User: How does this 63-residue minibinder sit on its target, a bacterial type 1 glutamine amidotransferase domain-containing protein?

Target sequence: YRDYIGWLQGRDAMATEFFWRDRLASLEMPTRLALLADTAAPEQVDAEAFDAIYFTGGHGVMWDFPDDAGLQRLTREIYQRGGIVSSVCHGYCGLLNTRLDDGRLLVAGRRLTGYSWIEEVLAGVARKVPYNVEEEMKRRGALYERSLLPFTSKVVVDGRLVTGQNPQSAKATAEQVAALLG

Starting design: RKVLVRMYDPSELRSRFAVVTDDDDDDDDEDDEEEMAEALEEIANEAMEGEEEQVDEASELRR

Structure prediction before any mutation:
Amino acid sequence: YRDYIGWLQGRDAMATEFFWRDRLASLEMPTRLALLADTAAPEQVDAEAFDAIYFTGGHGVMWDFPDDAGLQRLTREIYQRGGIVSSVCHGYCGLLNTRLDDGRLLVAGRRLTGYSWIEEVLAGVARKVPYNVEEEMKRRGALYERSLLPFTSKVVVDGRLVTGQNPQSAKATAEQVAALLG
Amino acid sequence: RKVLVRMYDPSELRSRFAVVTDDDDDDDDEDDEEEMAEALEEIANEAMEGEEEQVDEASELRR
């Protein structure tokens, strides 16, 4: 029986691994990617194992990134140990609510970018998204920056906080994160 | 070097973790930065693919 959305929701971790292996096979990097399929809960992830955290985009993340306390803990612990915190596109919504040990929001007073409200409007989805991430960042005291023209590449590097604005920024964002790691 | 990635997984209609690492038995360290950047770029591009469809699907699931 087939409801396509219900069928997708019922797929197991093995089907997920096949999906990503197939999509990424052209990169010829199977030894450099490991899915944490068996690590479902963020609280089970050891932040000390990682040198950076990277929040990717996709509109779907807007429904679960901001309020995940485990993601907030991982981000805080990686950052405070000298690691890199990064995002691209909508992934910056994952940074909205991270507090450092002193109680300050990570993003307060920091330069950053992410998918702009004008890009949401021009993409035709502004009425469908659950909140305006650009405005929420500004309310938290972030120094939001964007490119002059929508849908053009922009990366903001503020110390160990690396953010890319949109899908067109994915390459430049990845390069900055890799350069800081190296 | 290990990067913890949090990404939207369209095959499961939810977010998940992935890990990108340059920690294999490759002795050529010069290529590690470029390979790391390529992996991070591509996983981000795949996660963002079909973004308008993602909005419709996620709003149907409602949180």

Model: Its first strand pairs with the target's backbone from D51 to T56, and its second with the stretch from R32 to L36. Its first helix lies against target Y54 and the helix around A174, while its second reaches target H59 and W63. All structures and outcomes here are computed predictions, not lab measurements. Each candidate is built on and compared with the best design so far, called the reference.

User: Does E46Q+E51M weaken or strengthen the association with the target?

Model: It is predicted to strengthen it. Binder E51 touches target G58 and H59, whereas M51 also reaches C89, H90, Y115 and P167. Binder Q46 gives up a salt bridge to target R23 and contact with W20. Flexible, nonpolar methionine plausibly fills its pocket better than glutamate, though neither edit is tested alone. Both carry forward into the new reference.

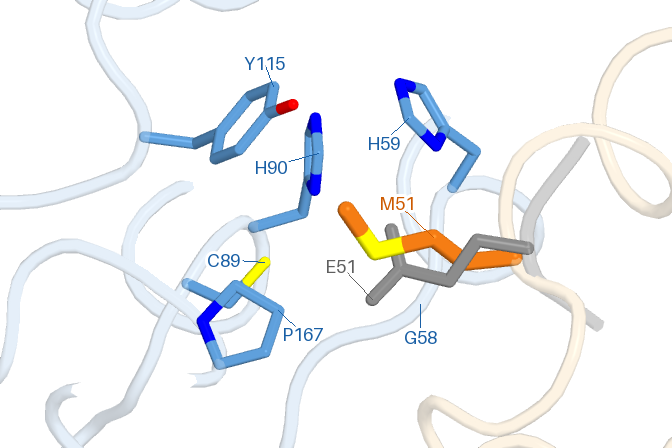
Binder E51M, with the old side chain in gray, the new in orange, and target G58, H59, C89, H90, Y115 and P167 in blue. Each close-up shows one of several predicted models, with close polar atoms joined by dashes; the text goes by what most predictions agree on, which may be fewer bonds.

User: Is R14V better, worse or the same as the reference for binding?

Model: About the same, as modelled. The salt bridge to target D38 disappears, and valine only grazes target D64. That charge pair seems dispensable, and the reference stands.

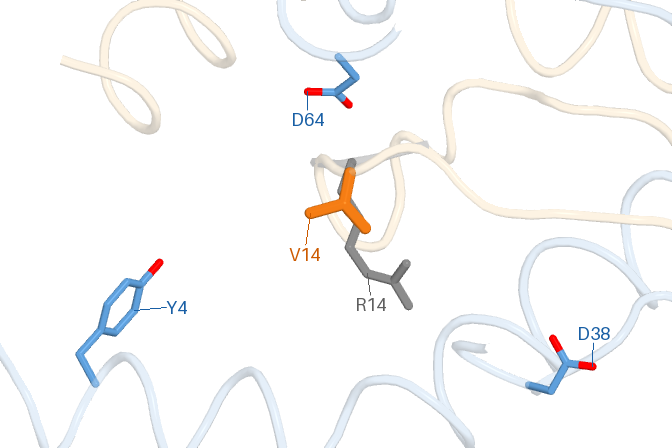
Binder R14V with target Y4, D38 and D64.

User: Could V19D give the binder a tighter hold?

Model: No, a looser hold is predicted. In the second strand, binder V19 pairs with the backbone of target A34 and rests against L36 and F50. Aspartate keeps no lasting contact, probably because a charge suits this greasy patch poorly. V19 stays.

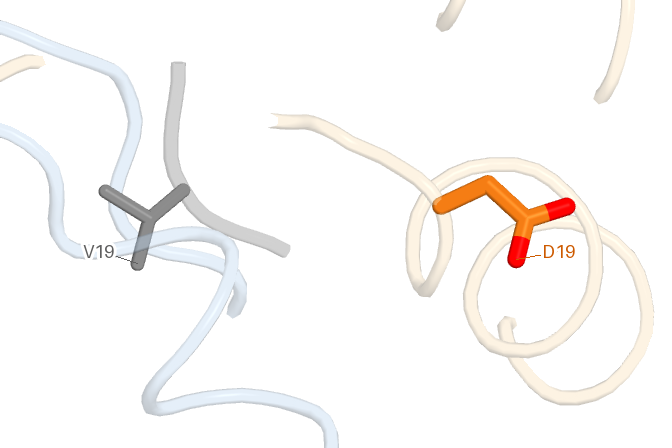
Binder V19D, with the old binder laid onto the new pose and no target residue near enough to draw.

User: Quick check on Q54N: gain, loss or wash?

Model: A predicted wash. Binder Q54, in the second helix, hydrogen-bonds to the backbone of target H59 and G60. The shorter asparagine loses those bonds at little apparent cost, and the reference is unchanged.

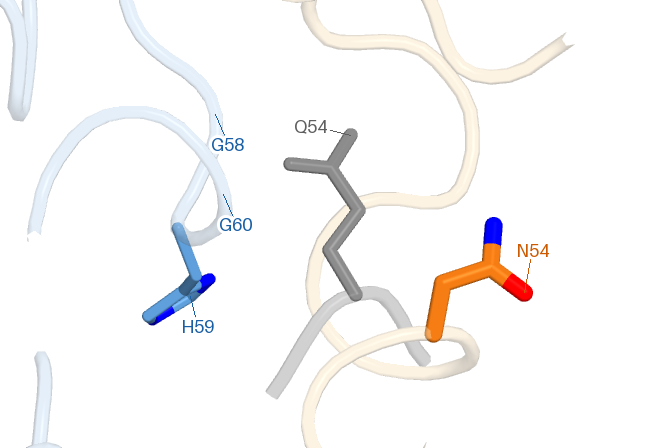
Binder Q54N with target G58, H59 and G60.

User: Does the L4V candidate hold on more tightly?

Model: Seemingly not; its modelled grip stays similar. Valine preserves the first strand's backbone bonds to target A52 and Y54 and still touches F50, trading V45 and L74 for I53. A slightly smaller nonpolar residue appears tolerable, but the reference keeps L4.

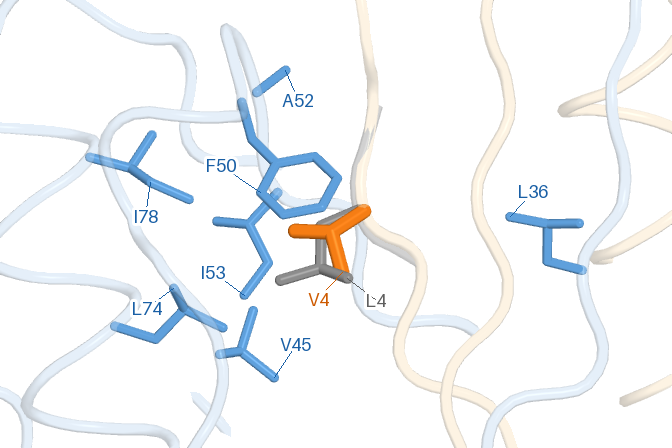
Binder L4V among target V45, F50, A52, I53 and L74.

User: Does E12L+M51F weaken or strengthen the association?

Model: It weakens it, by prediction. Binder L12, in the loop between the strands, settles against target T16 and D38. Binder F51 retains most of methionine's neighbors but loses target G58 and a backbone hydrogen bond to H59. The rigid ring may fit less well, but either edit could be responsible. Neither is kept.

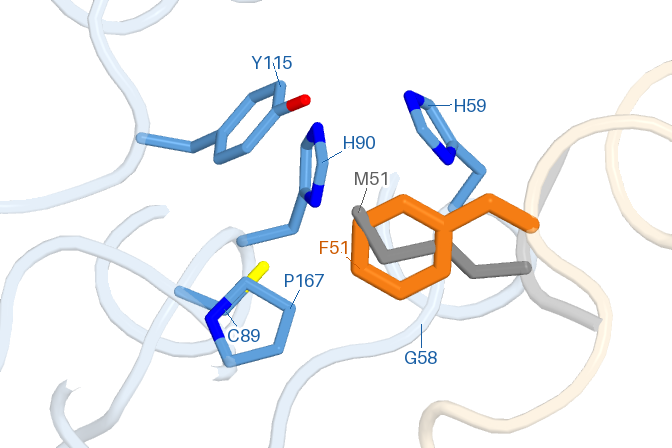
Binder M51F with target G58, H59, C89, H90, Y115 and P167.

User: Is R1F+V3Y better, worse or the same for binding?

Model: Far worse in the prediction. In the reference, binder R1 touches target L181 and hydrogen-bonds to its backbone, while binder V3 lies against target A52. The candidate cannot be placed reliably, so its contacts offer no explanation. Two aromatic rings might crowd the start of the strand. Both edits are dropped.

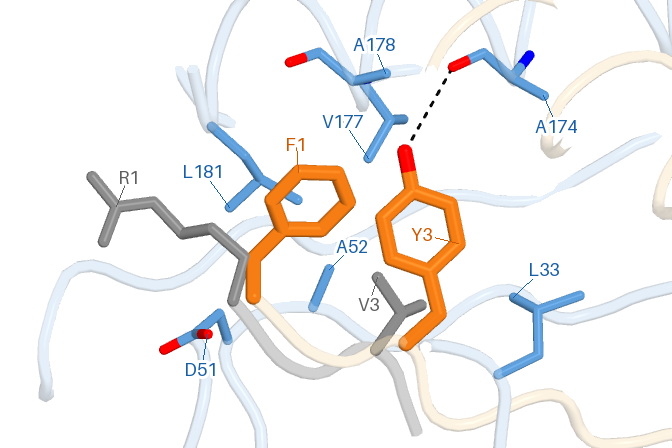
Binder R1F+V3Y with target L33, D51, A52, V177 and L181.

User: Could R14N+A44Y give a tighter hold?

Model: No, the computed hold is much looser. Binder N14 loses the salt bridge to target D38. In the first helix, binder A44 sits against target Y54 and T56; tyrosine leaves Y54 and extends to V88, C89, P167 and A170. Binder M51 also loses target H90. Since R14V sheds the same bridge harmlessly, crowding by tyrosine is the likelier cause, though it is not isolated. The reference stands.

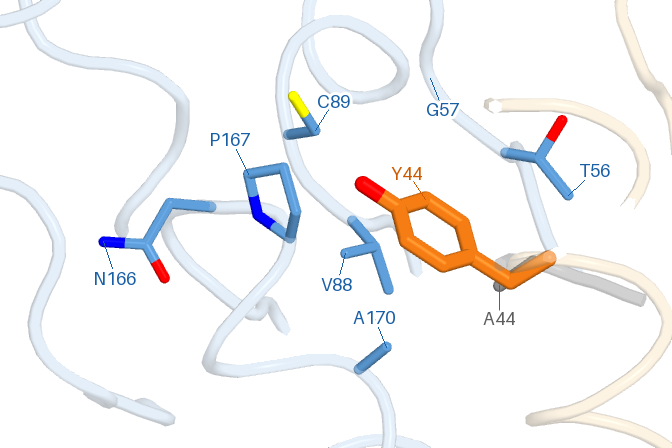
Binder A44Y with target T56, V88, C89, P167 and A170.

User: T21N: gain, loss or wash?

Model: A wash, as computed, so T21 stays. Both residues pair the binder's second strand with target R32 through the backbone, which may explain why the side chain swap matters little.

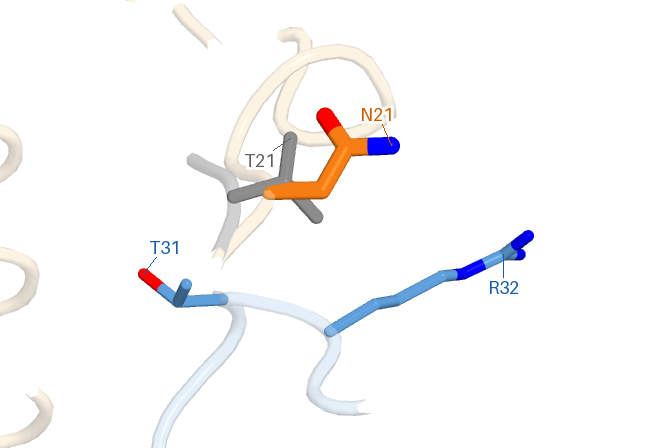
Binder T21N beside target T31 and R32.

User: Does Q54H hold on to the target more tightly?

Model: Seemingly not; the predicted grip is similar. Like asparagine, histidine loses glutamine's bonds to target H59 and G60 and finds no stable partner. This again suggests that those bonds contribute little. Q54 remains.

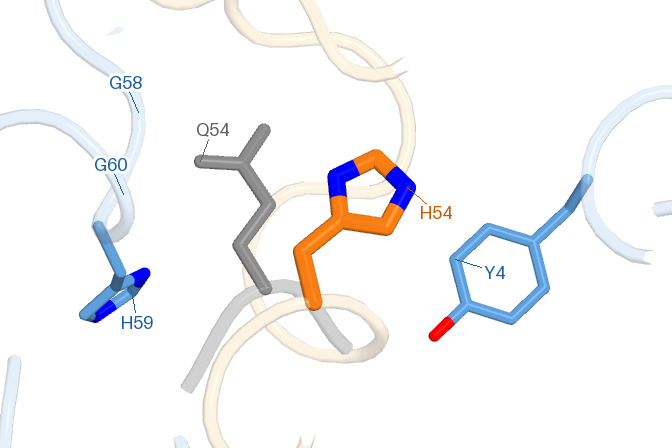
Binder Q54H with target Y4, G58, H59 and G60.

User: Does Y8P+L40A weaken or strengthen the association?

Model: It is predicted to weaken it greatly. In the reference, binder Y8 touches target G60, and binder L40 nestles among target Y54, A174 and V177. The candidate has no trustworthy placement. Proline could distort the first strand and alanine could leave a hollow under the helix, but these possibilities cannot be separated. Neither edit carries forward.

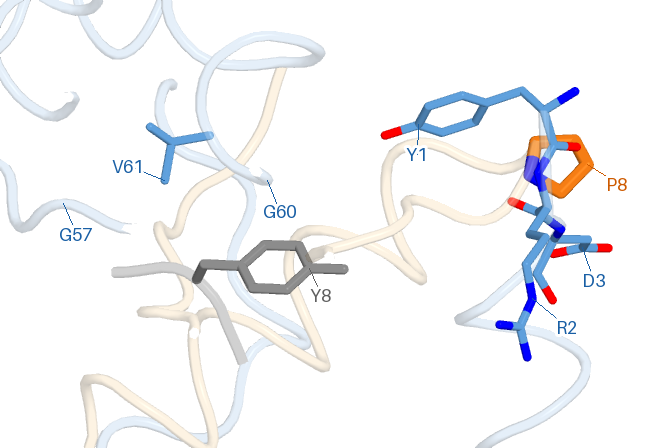
Binder Y8P, laid onto the earlier design's pose, with target G57, G60 and V61.

User: Is E41R better, worse or the same as the reference?

Model: The same, near enough, in predicted binding. Either side chain lies along target A170 and K171 from the first helix. Reversing the charge beside that lysine changes little, suggesting that the contact does not depend on charge. E41 stays.

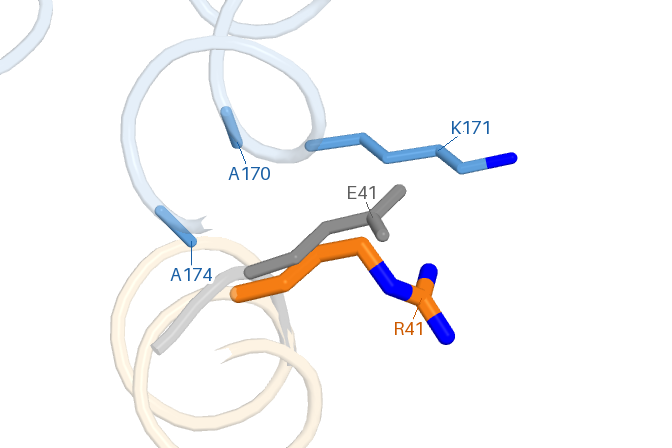
Binder E41R with target A170, K171 and A174.

User: Could R16K+E38K tighten the hold?

Model: No, the modelled hold stays similar. Binder R16 touches target W20 and D38; lysine keeps W20, adds T16 and forms a salt bridge with D38. Binder E38 only brushes target M29, and K38 has no consistent partner. One edit preserves charge and the other is peripheral, which may explain the result. Neither is adopted.

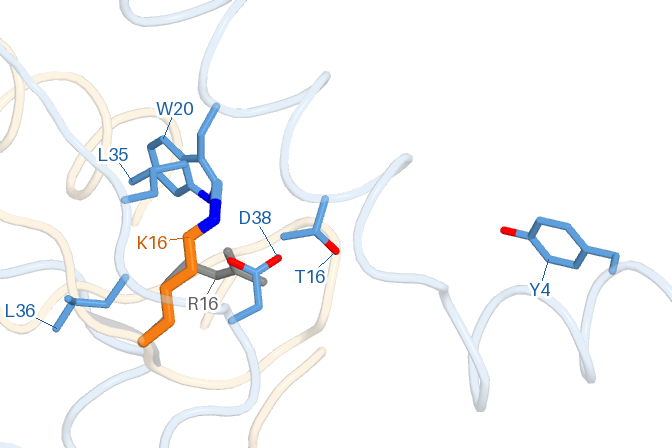
Binder R16K with target T16, W20 and D38.

User: Quick check on L4V+F17I: gain, loss or wash?

Model: A large predicted loss. Binder F17, in the second strand, fills a nonpolar pocket of target L36, P42, V45, L71 and L74. Isoleucine reaches only L36 and P42, though it adds a backbone bond to L36. Binder V4 maintains its strand pairing. Because L4V alone is neutral, losing the ring probably does the damage, perhaps compounded by shrinking both neighbors. The reference keeps L4 and F17.

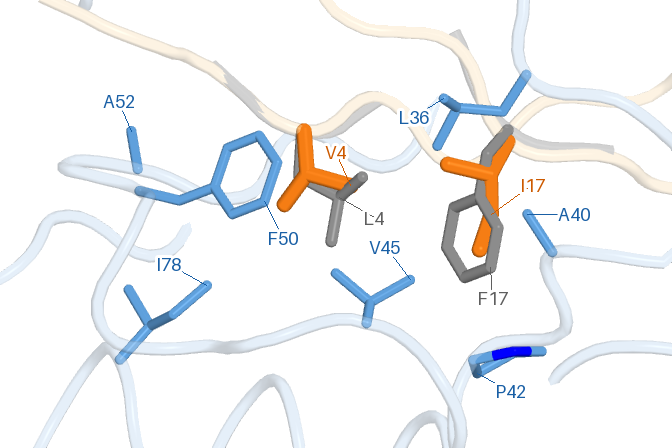
Binder L4V+F17I with target L36, P42, V45 and F50.

User: Does M48K hold on more tightly?

Model: Seemingly not; its computed grip loosens sharply. At the end of the first helix, binder M48 tucks among target G57, V88, C89 and P167. Lysine retains only P167, and binder A44 loses target Y54. The side chains are similar in length, so the likely problem is a charge in a largely nonpolar recess. M48 stays.

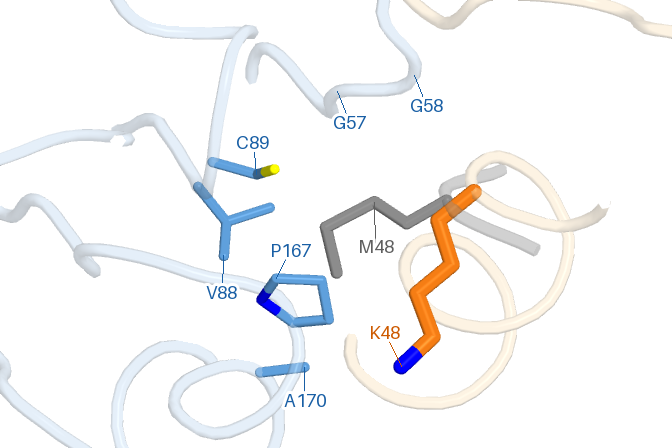
Binder M48K with target G57, V88, C89 and P167.

User: Does L4A+F17H weaken or strengthen the association?

Model: It weakens the predicted association. Binder A4 keeps its backbone bonds but loses target V45 and L74. Binder H17 meets target D38 and V45, leaving the rest of phenylalanine's pocket. Reduced nonpolar packing is a plausible cause, although each edit's share is unknown. Both are discarded.

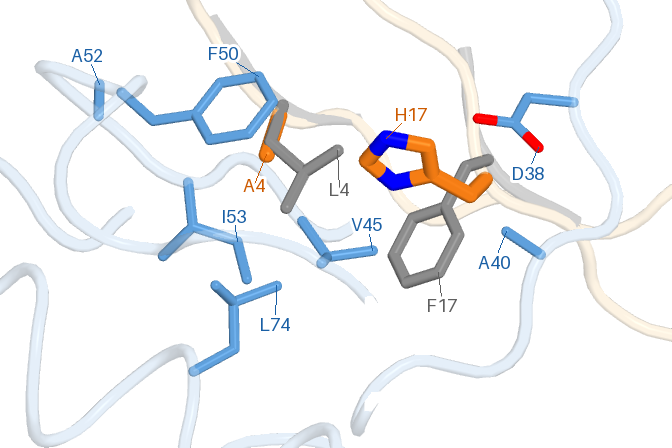
Binder L4A+F17H with target D38, V45, F50, I53 and L74.

User: Is K2R+E42D better, worse or the same?

Model: About the same, by prediction. Binder R2 still lies against target F50 and pairs with D51, though the backbone bond to A52 goes. The shorter binder D42 nearly loses touch with target L27. These changes seem tolerable, and the reference stands.

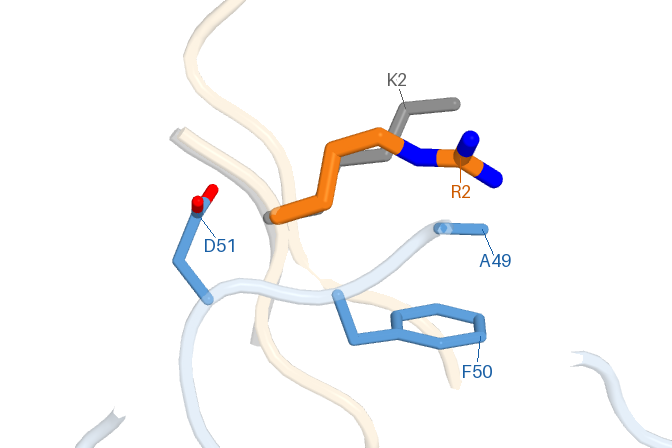
Binder K2R with target A49, F50 and D51.

User: Could V55I give the binder a tighter hold?

Model: Yes, a tighter hold is predicted. From the second helix, isoleucine meets the same target residues as valine: H59, W63, V125 and K128. Its extra carbon may fill that space more snugly, but the contacts alone do not explain the gain, and binder D56 even loses its salt bridge to target K128. V55I joins the reference.

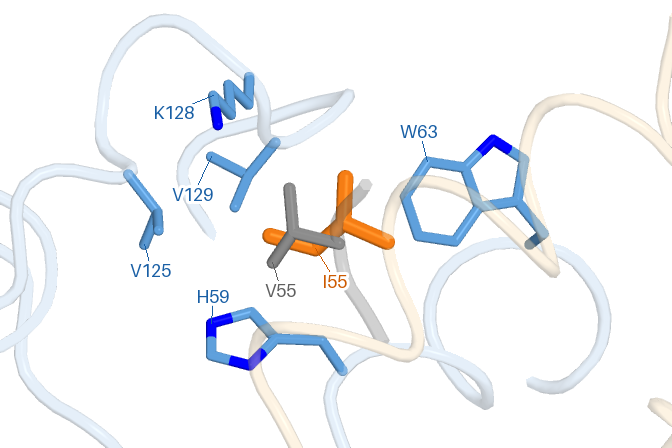
Binder V55I with target H59, W63, V125, K128 and V129.

User: Which design comes out best overall?

Model: The one carrying E46Q+E51M+V55I. It is predicted to bind better than the start, with a confidently modelled interface.

Final design: RKVLVRMYDPSELRSRFAVVTDDDDDDDDEDDEEEMAEALEEIANQAMEGMEEQIDEASELRR

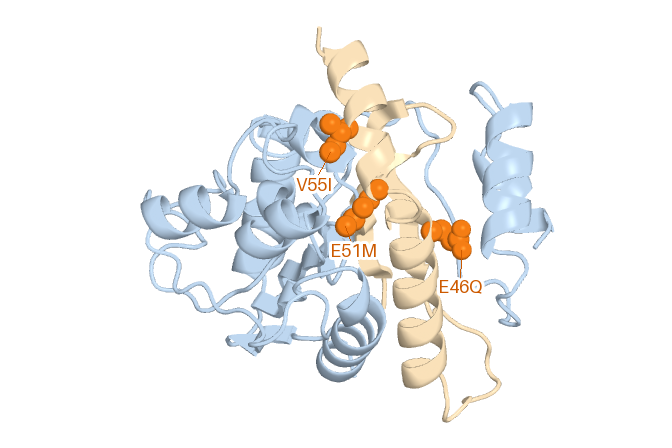
The whole final complex, with the target pale blue, the binder pale orange, and the side chains changed by E46Q+E51M+V55I as orange spheres.

User: What does this target want from a binder?

Model: The predictions favor two strands paired with the target's backbone, supported by well-fitted nonpolar side chains. On the binder, that means phenylalanine at 17 for the pocket around target L71 and L74, valine at 19 against target L36 and F50, and methionine at 48 beside target V88 and C89. Binder position 4 accepts leucine or valine while F17 is present. In the second helix, isoleucine is favored at 55, and methionine at 51 as part of a pair with Q46.

They argue against aspartate at binder position 19, lysine at 48, and shrinking 4 and 17 together. Evidence from paired edits also cautions against aromatics at 1 and 3, bulk at 44, Y8P+L40A and E12L+M51F. The substitutions R14V, T21N, E41R, Q54N and Q54H leave predicted binding similar, so nonpolar fit appears to matter more here than the polar side-chain contacts tested.